Nanobody variants against ribosomal protein uS8

The target is small ribosomal subunit protein uS8 from Phytoplasma: MNVNPIADLLTRIRNANIMYYEKVLVPSSKLKINILEVLKKEGFIKDFRLDKKLKNILIQLKYDLTKKRAITGLKRVSKYVTIAKIPRVLNGLGIALISTSKGILTDYQALSQGVGGQVLAYIW

The starting nanobody is: QLQLVESGGGLVQAGGSMRLSCAASGSISGYRVGWHRQAPGKQRELVAAIYYDGPRYDDSVKGRFTISRDNTKNTVYLQMNSLKVEDTAVYYCARLSLVPPDSLYWGQGTQVTVSS

Backbone model:
Amino acid sequence: MNVNPIADLLTRIRNANIMYYEKVLVPSSKLKINILEVLKKEGFIKDFRLDKKLKNILIQLKYDLTKKRAITGLKRVSKYVTIAKIPRVLNGLGIALISTSKGILTDYQALSQGVGGQVLAYIW
Amino acid sequence: QLQLVESGGGLVQAGGSMRLSCAASGSISGYRVGWHRQAPGKQRELVAAIYYDGPRYDDSVKGRFTISRDNTKNTVYLQMNSLKVEDTAVYYCARLSLVPPDSLYWGQGTQVTVSS
Repeated sequence: MNVNPIADLLTRIRNANIMYYEKVLVPSSKLKINILEVLKKEGFIKDFRLDKKLKNILIQLKYDLTKKRAITGLKRVSKYVTIAKIPRVLNGLGIALISTSKGILTDYQALSQGVGGQVLAYIW
Repeated sequence: QLQLVESGGGLVQAGGSMRLSCAASGSISGYRVGWHRQAPGKQRELVAAIYYDGPRYDDSVKGRFTISRDNTKNTVYLQMNSLKVEDTAVYYCARLSLVPPDSLYWGQGTQVTVSS
């Protein structure tokens, strides 16, 4: 299968989140690790762990005791934005993941650091 | 038809403190909630939010403001310390909406005025 690895990661997270799976296993890459670090820091996932021997990442999804999802929605987007056109997702109650020259950043971080880039997804 | 009602605003001197409250007519447990503000002539901006596992703050208020919630009272709080004139704004409470999806419930706002 010839798929975009970022699109595959985001689709697996979205599908597992809809199904209330506790964990998601994906092949490892540095780009995926960078994305997952942002998701963890922003509170959308509980944790992730590398298995360097099997070259996999085990992602722990996040739900509360009433089965409410930490990720309410995820929309894959692929568009380039300048600093002036960085989107705000739900007035900041969500985020945009942006691939920039300074790494994988949120919309807030990209604006603060004065860089545009390619929007990868909206997450809320 | 969730209703959010902000209270606690008013006039305060620079360096002072103030606590805002946002009473919800329904559950806030498990939802992202936040405080936003809109200064005259500016866009409404996020000040602080509570995600599932904790709070986050805009850099301009980090260390001075604290967001919290009481899920049993369906109330969100914003403790504002070391207030500055530039904190003057109408402060709005917001909660993520699932019905309709991809939207927010907003309160009517409460004015905070910081005088020098």

The target site spans helix residues such as E42 and Y108, strand residues such as T72 and W124, and loops around K62–A70 and R88–G94. Numbering is sequential along each chain, and residues belong to the nanobody unless assigned to the target. All structures and binding outcomes here are computed; none comes from an experiment. Each round is compared with the template, the best design so far.

What follows from R32Y with L104A? R32 in CDR1 contacts target F44 and W124 and hydrogen-bonds to the target backbone, while L104 in CDR3 rests on target L90 and L93. Predicted affinity is far lower. No reliable pose emerges, so neither mutation can be singled out.

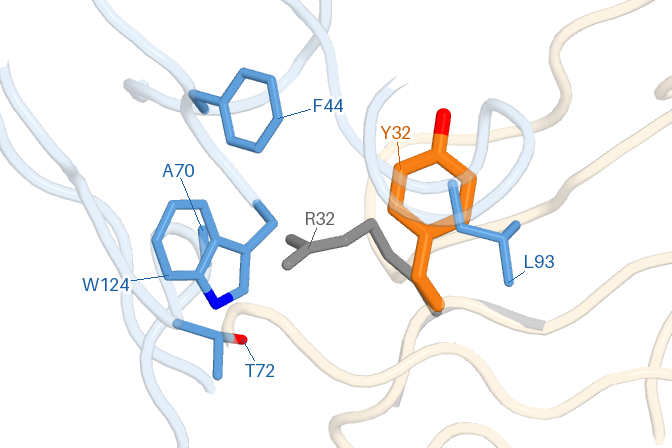
R32Y overlaid on the template's pose, with the old side chain gray, the new one orange, and target residues including F44, L93 and W124 blue. The close-ups each come from a single predicted structure, whose polar contacts are dashed; only those that persist from model to model count as bonds in the text.

How does R32L fare alongside D102L, which replaces a CDR3 aspartate lying against target W124? The calculation strongly disfavors the pair and cannot place the nanobody with confidence. Leucine lacks arginine's hydrogen-bonding groups, which may matter in this template.

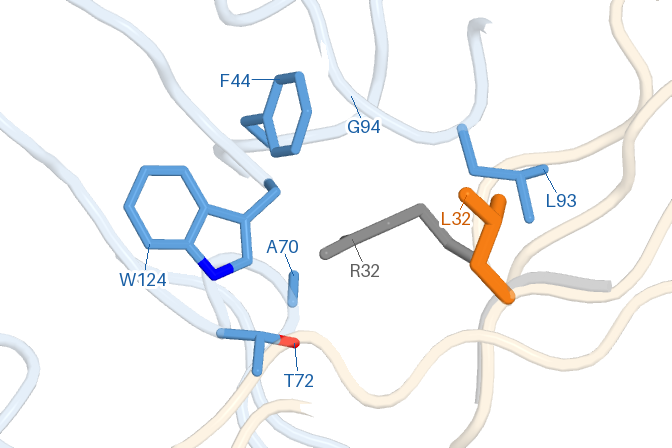
R32L overlaid on the template's pose, near target F44, L93 and W124.

What if R32V accompanies A94W, at a CDR3 position that grazes target L93? This variant is predicted to bind much worse. Its pose is uncertain, so crowding by the tryptophan is only a possibility.

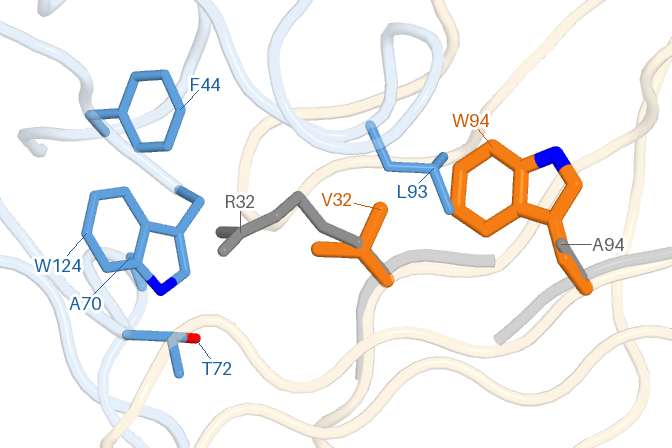
R32V and A94W overlaid on the template's pose, near target F44, L93 and W124.

D53 in CDR2 skims target G43. What happens when D53F joins L104V, which shortens the side chain on target L90 and L93? The pair is expected to reduce affinity sharply. No dependable pose results, though a ring may be too bulky at position 53.

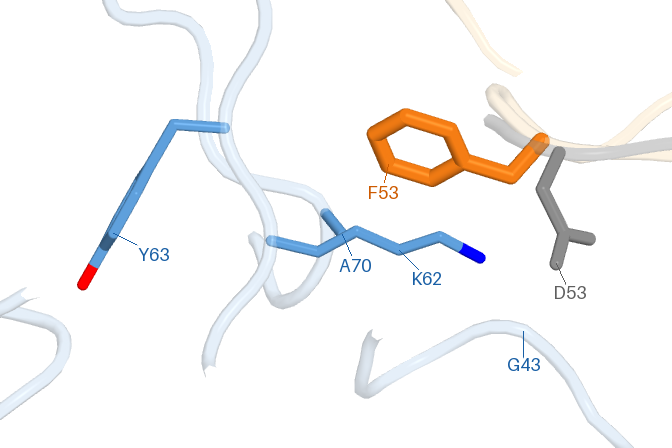
D53F beside target G43, K62, Y63 and A70.

What comes of Y52W and D102F, where CDR2's tyrosine touches target A70 and the aspartate touches target W124? Together they are predicted to stabilize the complex, and both enter the template. W52 spreads across target K62, Y63, D64, K68, R69 and A70, F102 meets target T72 and W124, and L98 gains target K68. The larger aromatic surfaces probably bury more of the site.

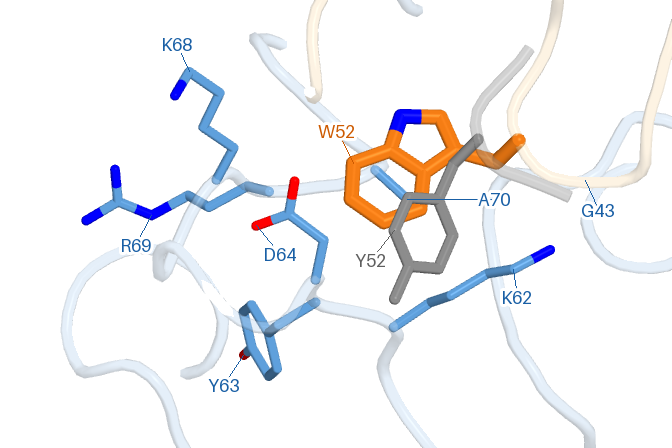
Y52W against target K62, Y63, D64, K68, R69 and A70.

V33 in CDR1 brushes target L93, and D53 now brushes target K41, G43 and K62. How do V33K and D53A compare? Predicted affinity is about the same, and the template stands. Both new side chains remain marginal to the interface, which may explain the indifference.

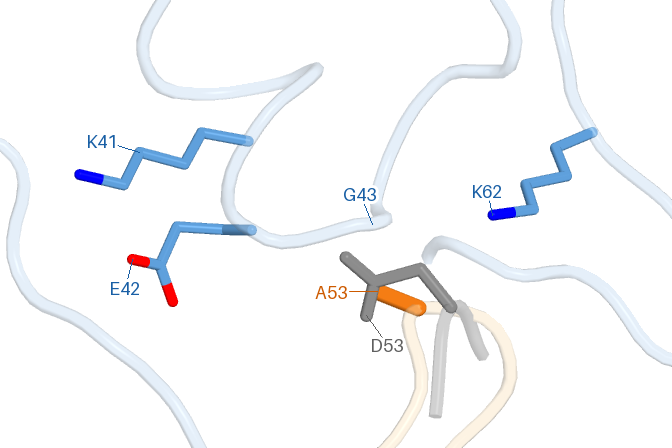
D53A near target K41, E42, G43 and K62.

What about Y51R with D53G in CDR2, where Y51 only grazes target E42 and G92, and D53 remains peripheral? The variant is predicted to bind better and becomes the template. R51 forms a salt bridge with target E42 and lies against target L93, while R32 shifts, gaining a hydrogen bond to target T72. Charge pairing is a plausible cause, although glycine's flexibility may contribute.

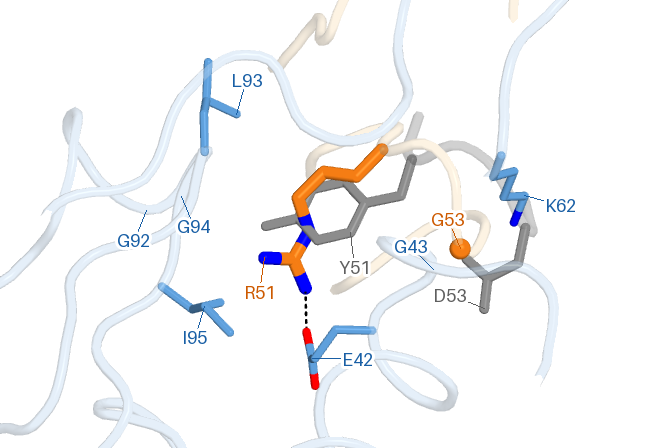
Y51R and D53G near target E42, G43 and L93.

Y31 in CDR1 leans on target K68, and R32 now hydrogen-bonds to target A70, T72 and W124. What do Y31L and R32T do? The calculation finds little difference, so neither is kept. L31 retains target K68, and T32 touches target L93 without the hydrogen bonds. New packing by H36 on target L93, and by L96 on target T72 and W124, may compensate.

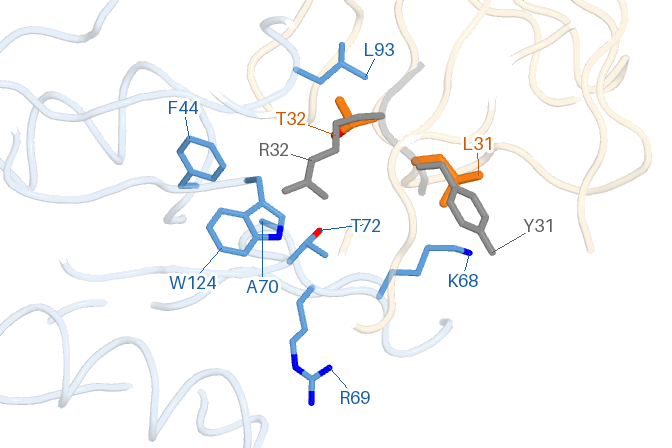
R32T and Y31L near target K68, T72, L93 and W124.

How does Y31V, at that same contact with target K68, combine with R56N, which replaces a CDR2 arginine resting on target Y108? Predicted affinity is lower. Both shorter side chains scarcely reach their partners, and W52 loses target K68, suggesting that thinner packing is the cost.

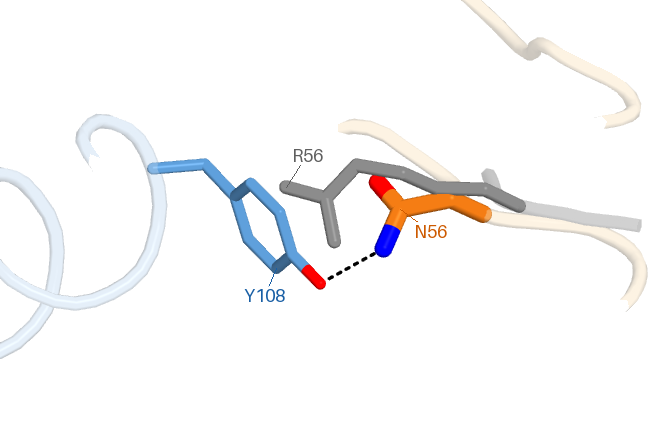
R56N beside target Y108.

What results from R32V with W52Y, replacing the hydrogen-bonding arginine and the tryptophan across the target's K62–A70 loop? The pair is predicted to destabilize the complex greatly. V32 keeps only target L93, while Y52 loses target Y63, D64 and a backbone hydrogen bond to target K62. Both losses could contribute.

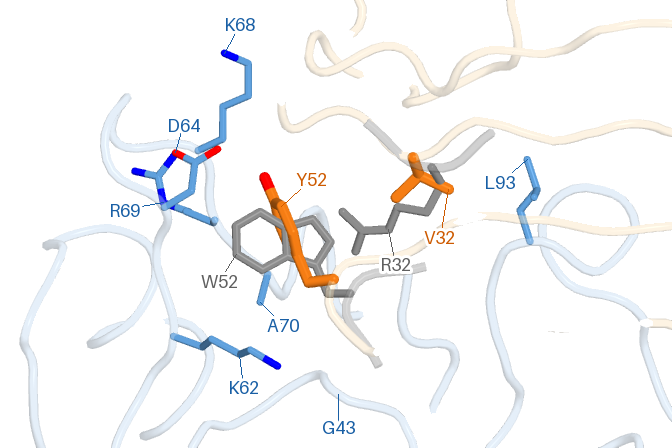
W52Y and R32V near target K62, K68, A70 and L93.

S29 in CDR1 hydrogen-bonds through its backbone to target K68. How does S29D fare with R32Y? The calculation heavily disfavors them. D29 preserves that bond, while Y32 bonds to the backbone of target A70 and contacts target W124, but drops arginine's other hydrogen bonds. Since T32 also lacks those bonds, the contacts do not fully explain the penalty.

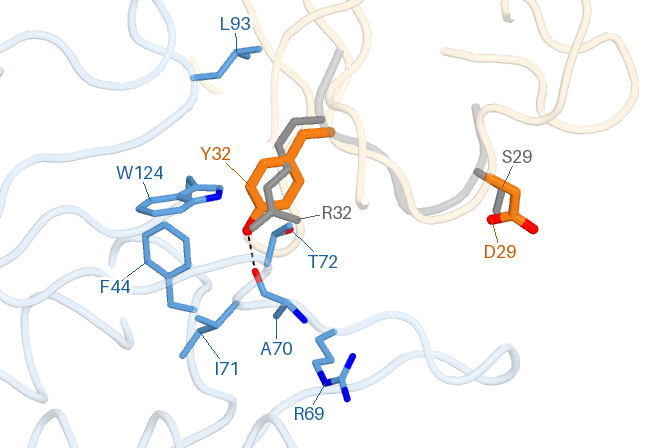
R32Y and S29D with target A70, T72, L93 and W124.

What happens with G53Y and L96V, where glycine lies close to target E42 and G43, and the CDR3 leucine touches target L90? Predicted affinity is much lower. Y53 packs against target E42 and G43, and V96 adds target L93, but R32 loses its bond to target W124 and H36 its packing on target N91. The ring may gain contact by displacing its neighbors.

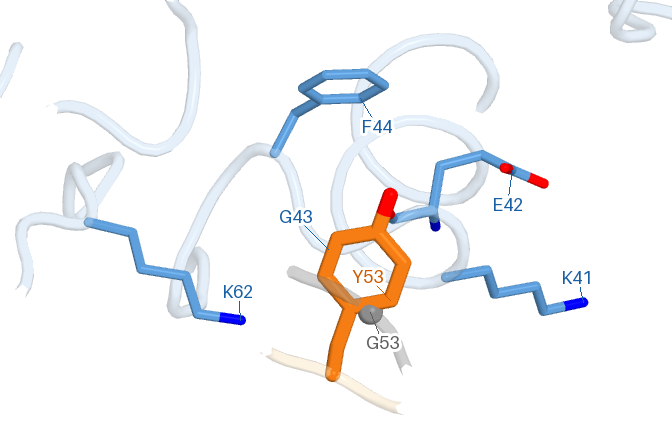
G53Y beside target K41, E42, G43 and K62.

L98 in CDR3 sits against target K68 and T72. What if L98A accompanies W52Y on the neighboring target loop surface? The variant is predicted to bind far worse. A98 makes no lasting contact, Y52 covers just target G43, K62 and A70, and S29 loses its bond to target K68. Shrinking both side chains probably loosens the hold on this loop.

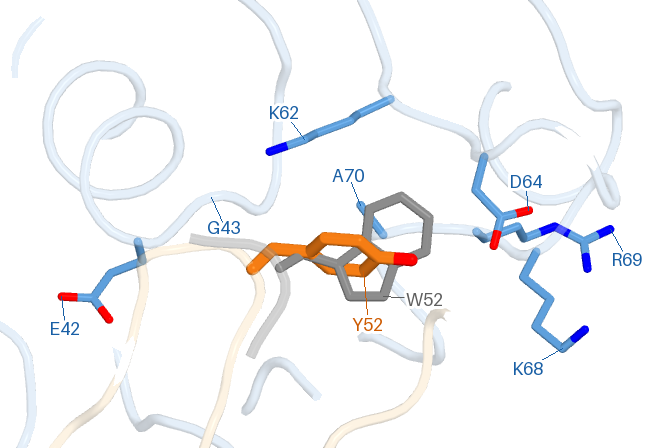
W52Y near target G43, K62, K68 and A70.

And if W52Y comes with R51A, at the salt bridge to target E42? These mutations are expected to reduce affinity. A51 falls out of contact and R32 loses its hydrogen bonds, although Y52 gains one to target D64. The missing charge pair and smaller ring may both matter.

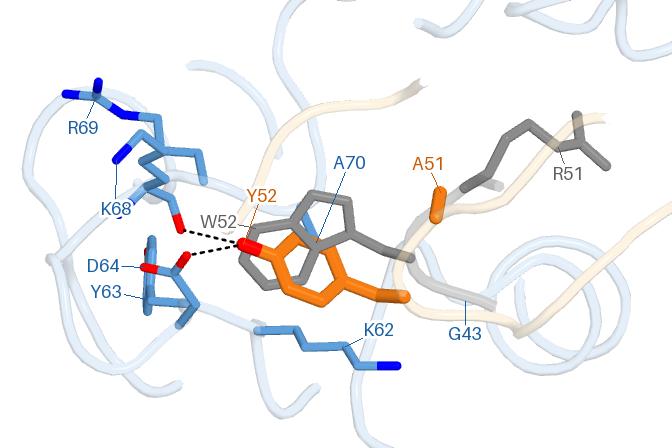
W52Y and R51A near target G43, K62, D64 and A70.

How does R32M, at the hydrogen-bonding arginine, fare with A49I, where a CDR2 alanine grazes target L93? The pair is predicted to destabilize the complex. Both new residues contact target L93, and M32 also reaches target W124. This nonpolar packing apparently fails to offset the lost hydrogen bonds, or the isoleucine may fit poorly.

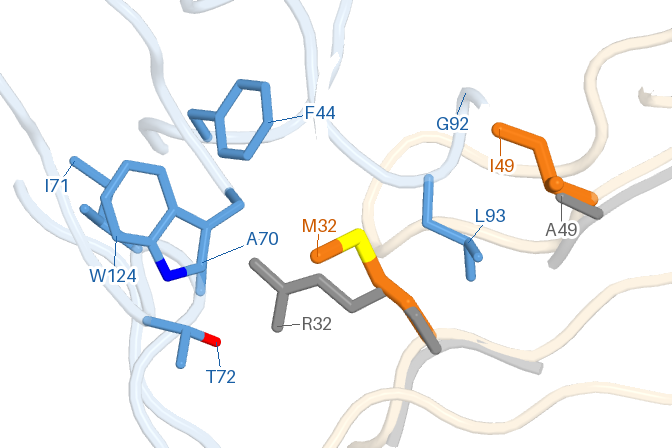
R32M and A49I near target T72, L93 and W124.

G54 in CDR2 has no persistent partner, and L104 now touches target N91 and L93. What do G54P and L104T bring? Predicted affinity is higher, and both are kept. T104 hydrogen-bonds to target N91, P54 brushes target K41, and R51 gains a bond to the backbone of target R69, while some CDR1 bonds are lost or rearranged. A polar partner for the asparagine and a stiffer CDR2 are both plausible reasons.

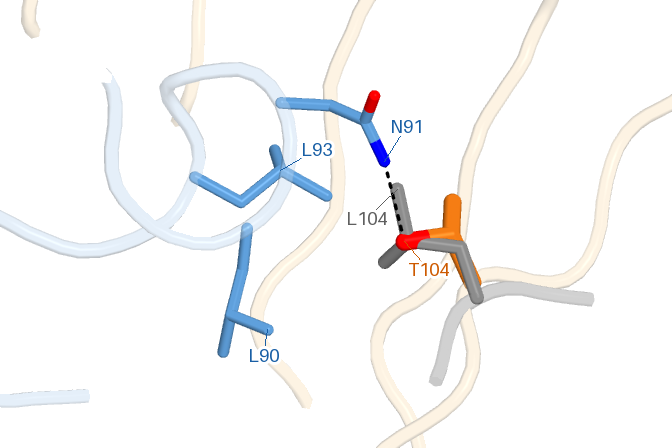
L104T beside target L90, N91 and L93.

The best design carries Y51R, Y52W, D53G, G54P, D102F and L104T, and is predicted to bind far better than the start, with a confidently modelled interface: QLQLVESGGGLVQAGGSMRLSCAASGSISGYRVGWHRQAPGKQRELVAAIRWGPPRYDDSVKGRFTISRDNTKNTVYLQMNSLKVEDTAVYYCARLSLVPPFSTYWGQGTQVTVSS

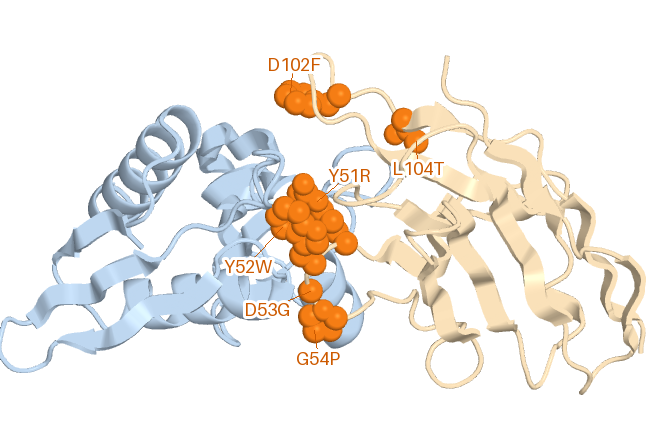
The final complex, with the target pale blue, the nanobody pale orange and side chains differing from the start as orange spheres.

The predictions favor broad aromatic and nonpolar packing: W52 across the target's K62–A70 loop, F102 on target T72 and W124, and L96 and L98 nearby. They also favor long hydrogen-bond donors. In the final model R51 bonds to target R69, A70 and T72 instead of pairing with target E42, R56 bonds to the target's G92–G94 backbone, and R32 to the backbone of target L93. T104 and framework residues H36 and W106 surround target N91.

Because mutations come in pairs, individual preferences remain inferences. The calculation disfavors variants with a ring at position 53 or smaller side chains at 51, 52, 56 or 98. It also disfavors every variant lacking R32 except the one pairing threonine with Y31L, so arginine is the safer choice there.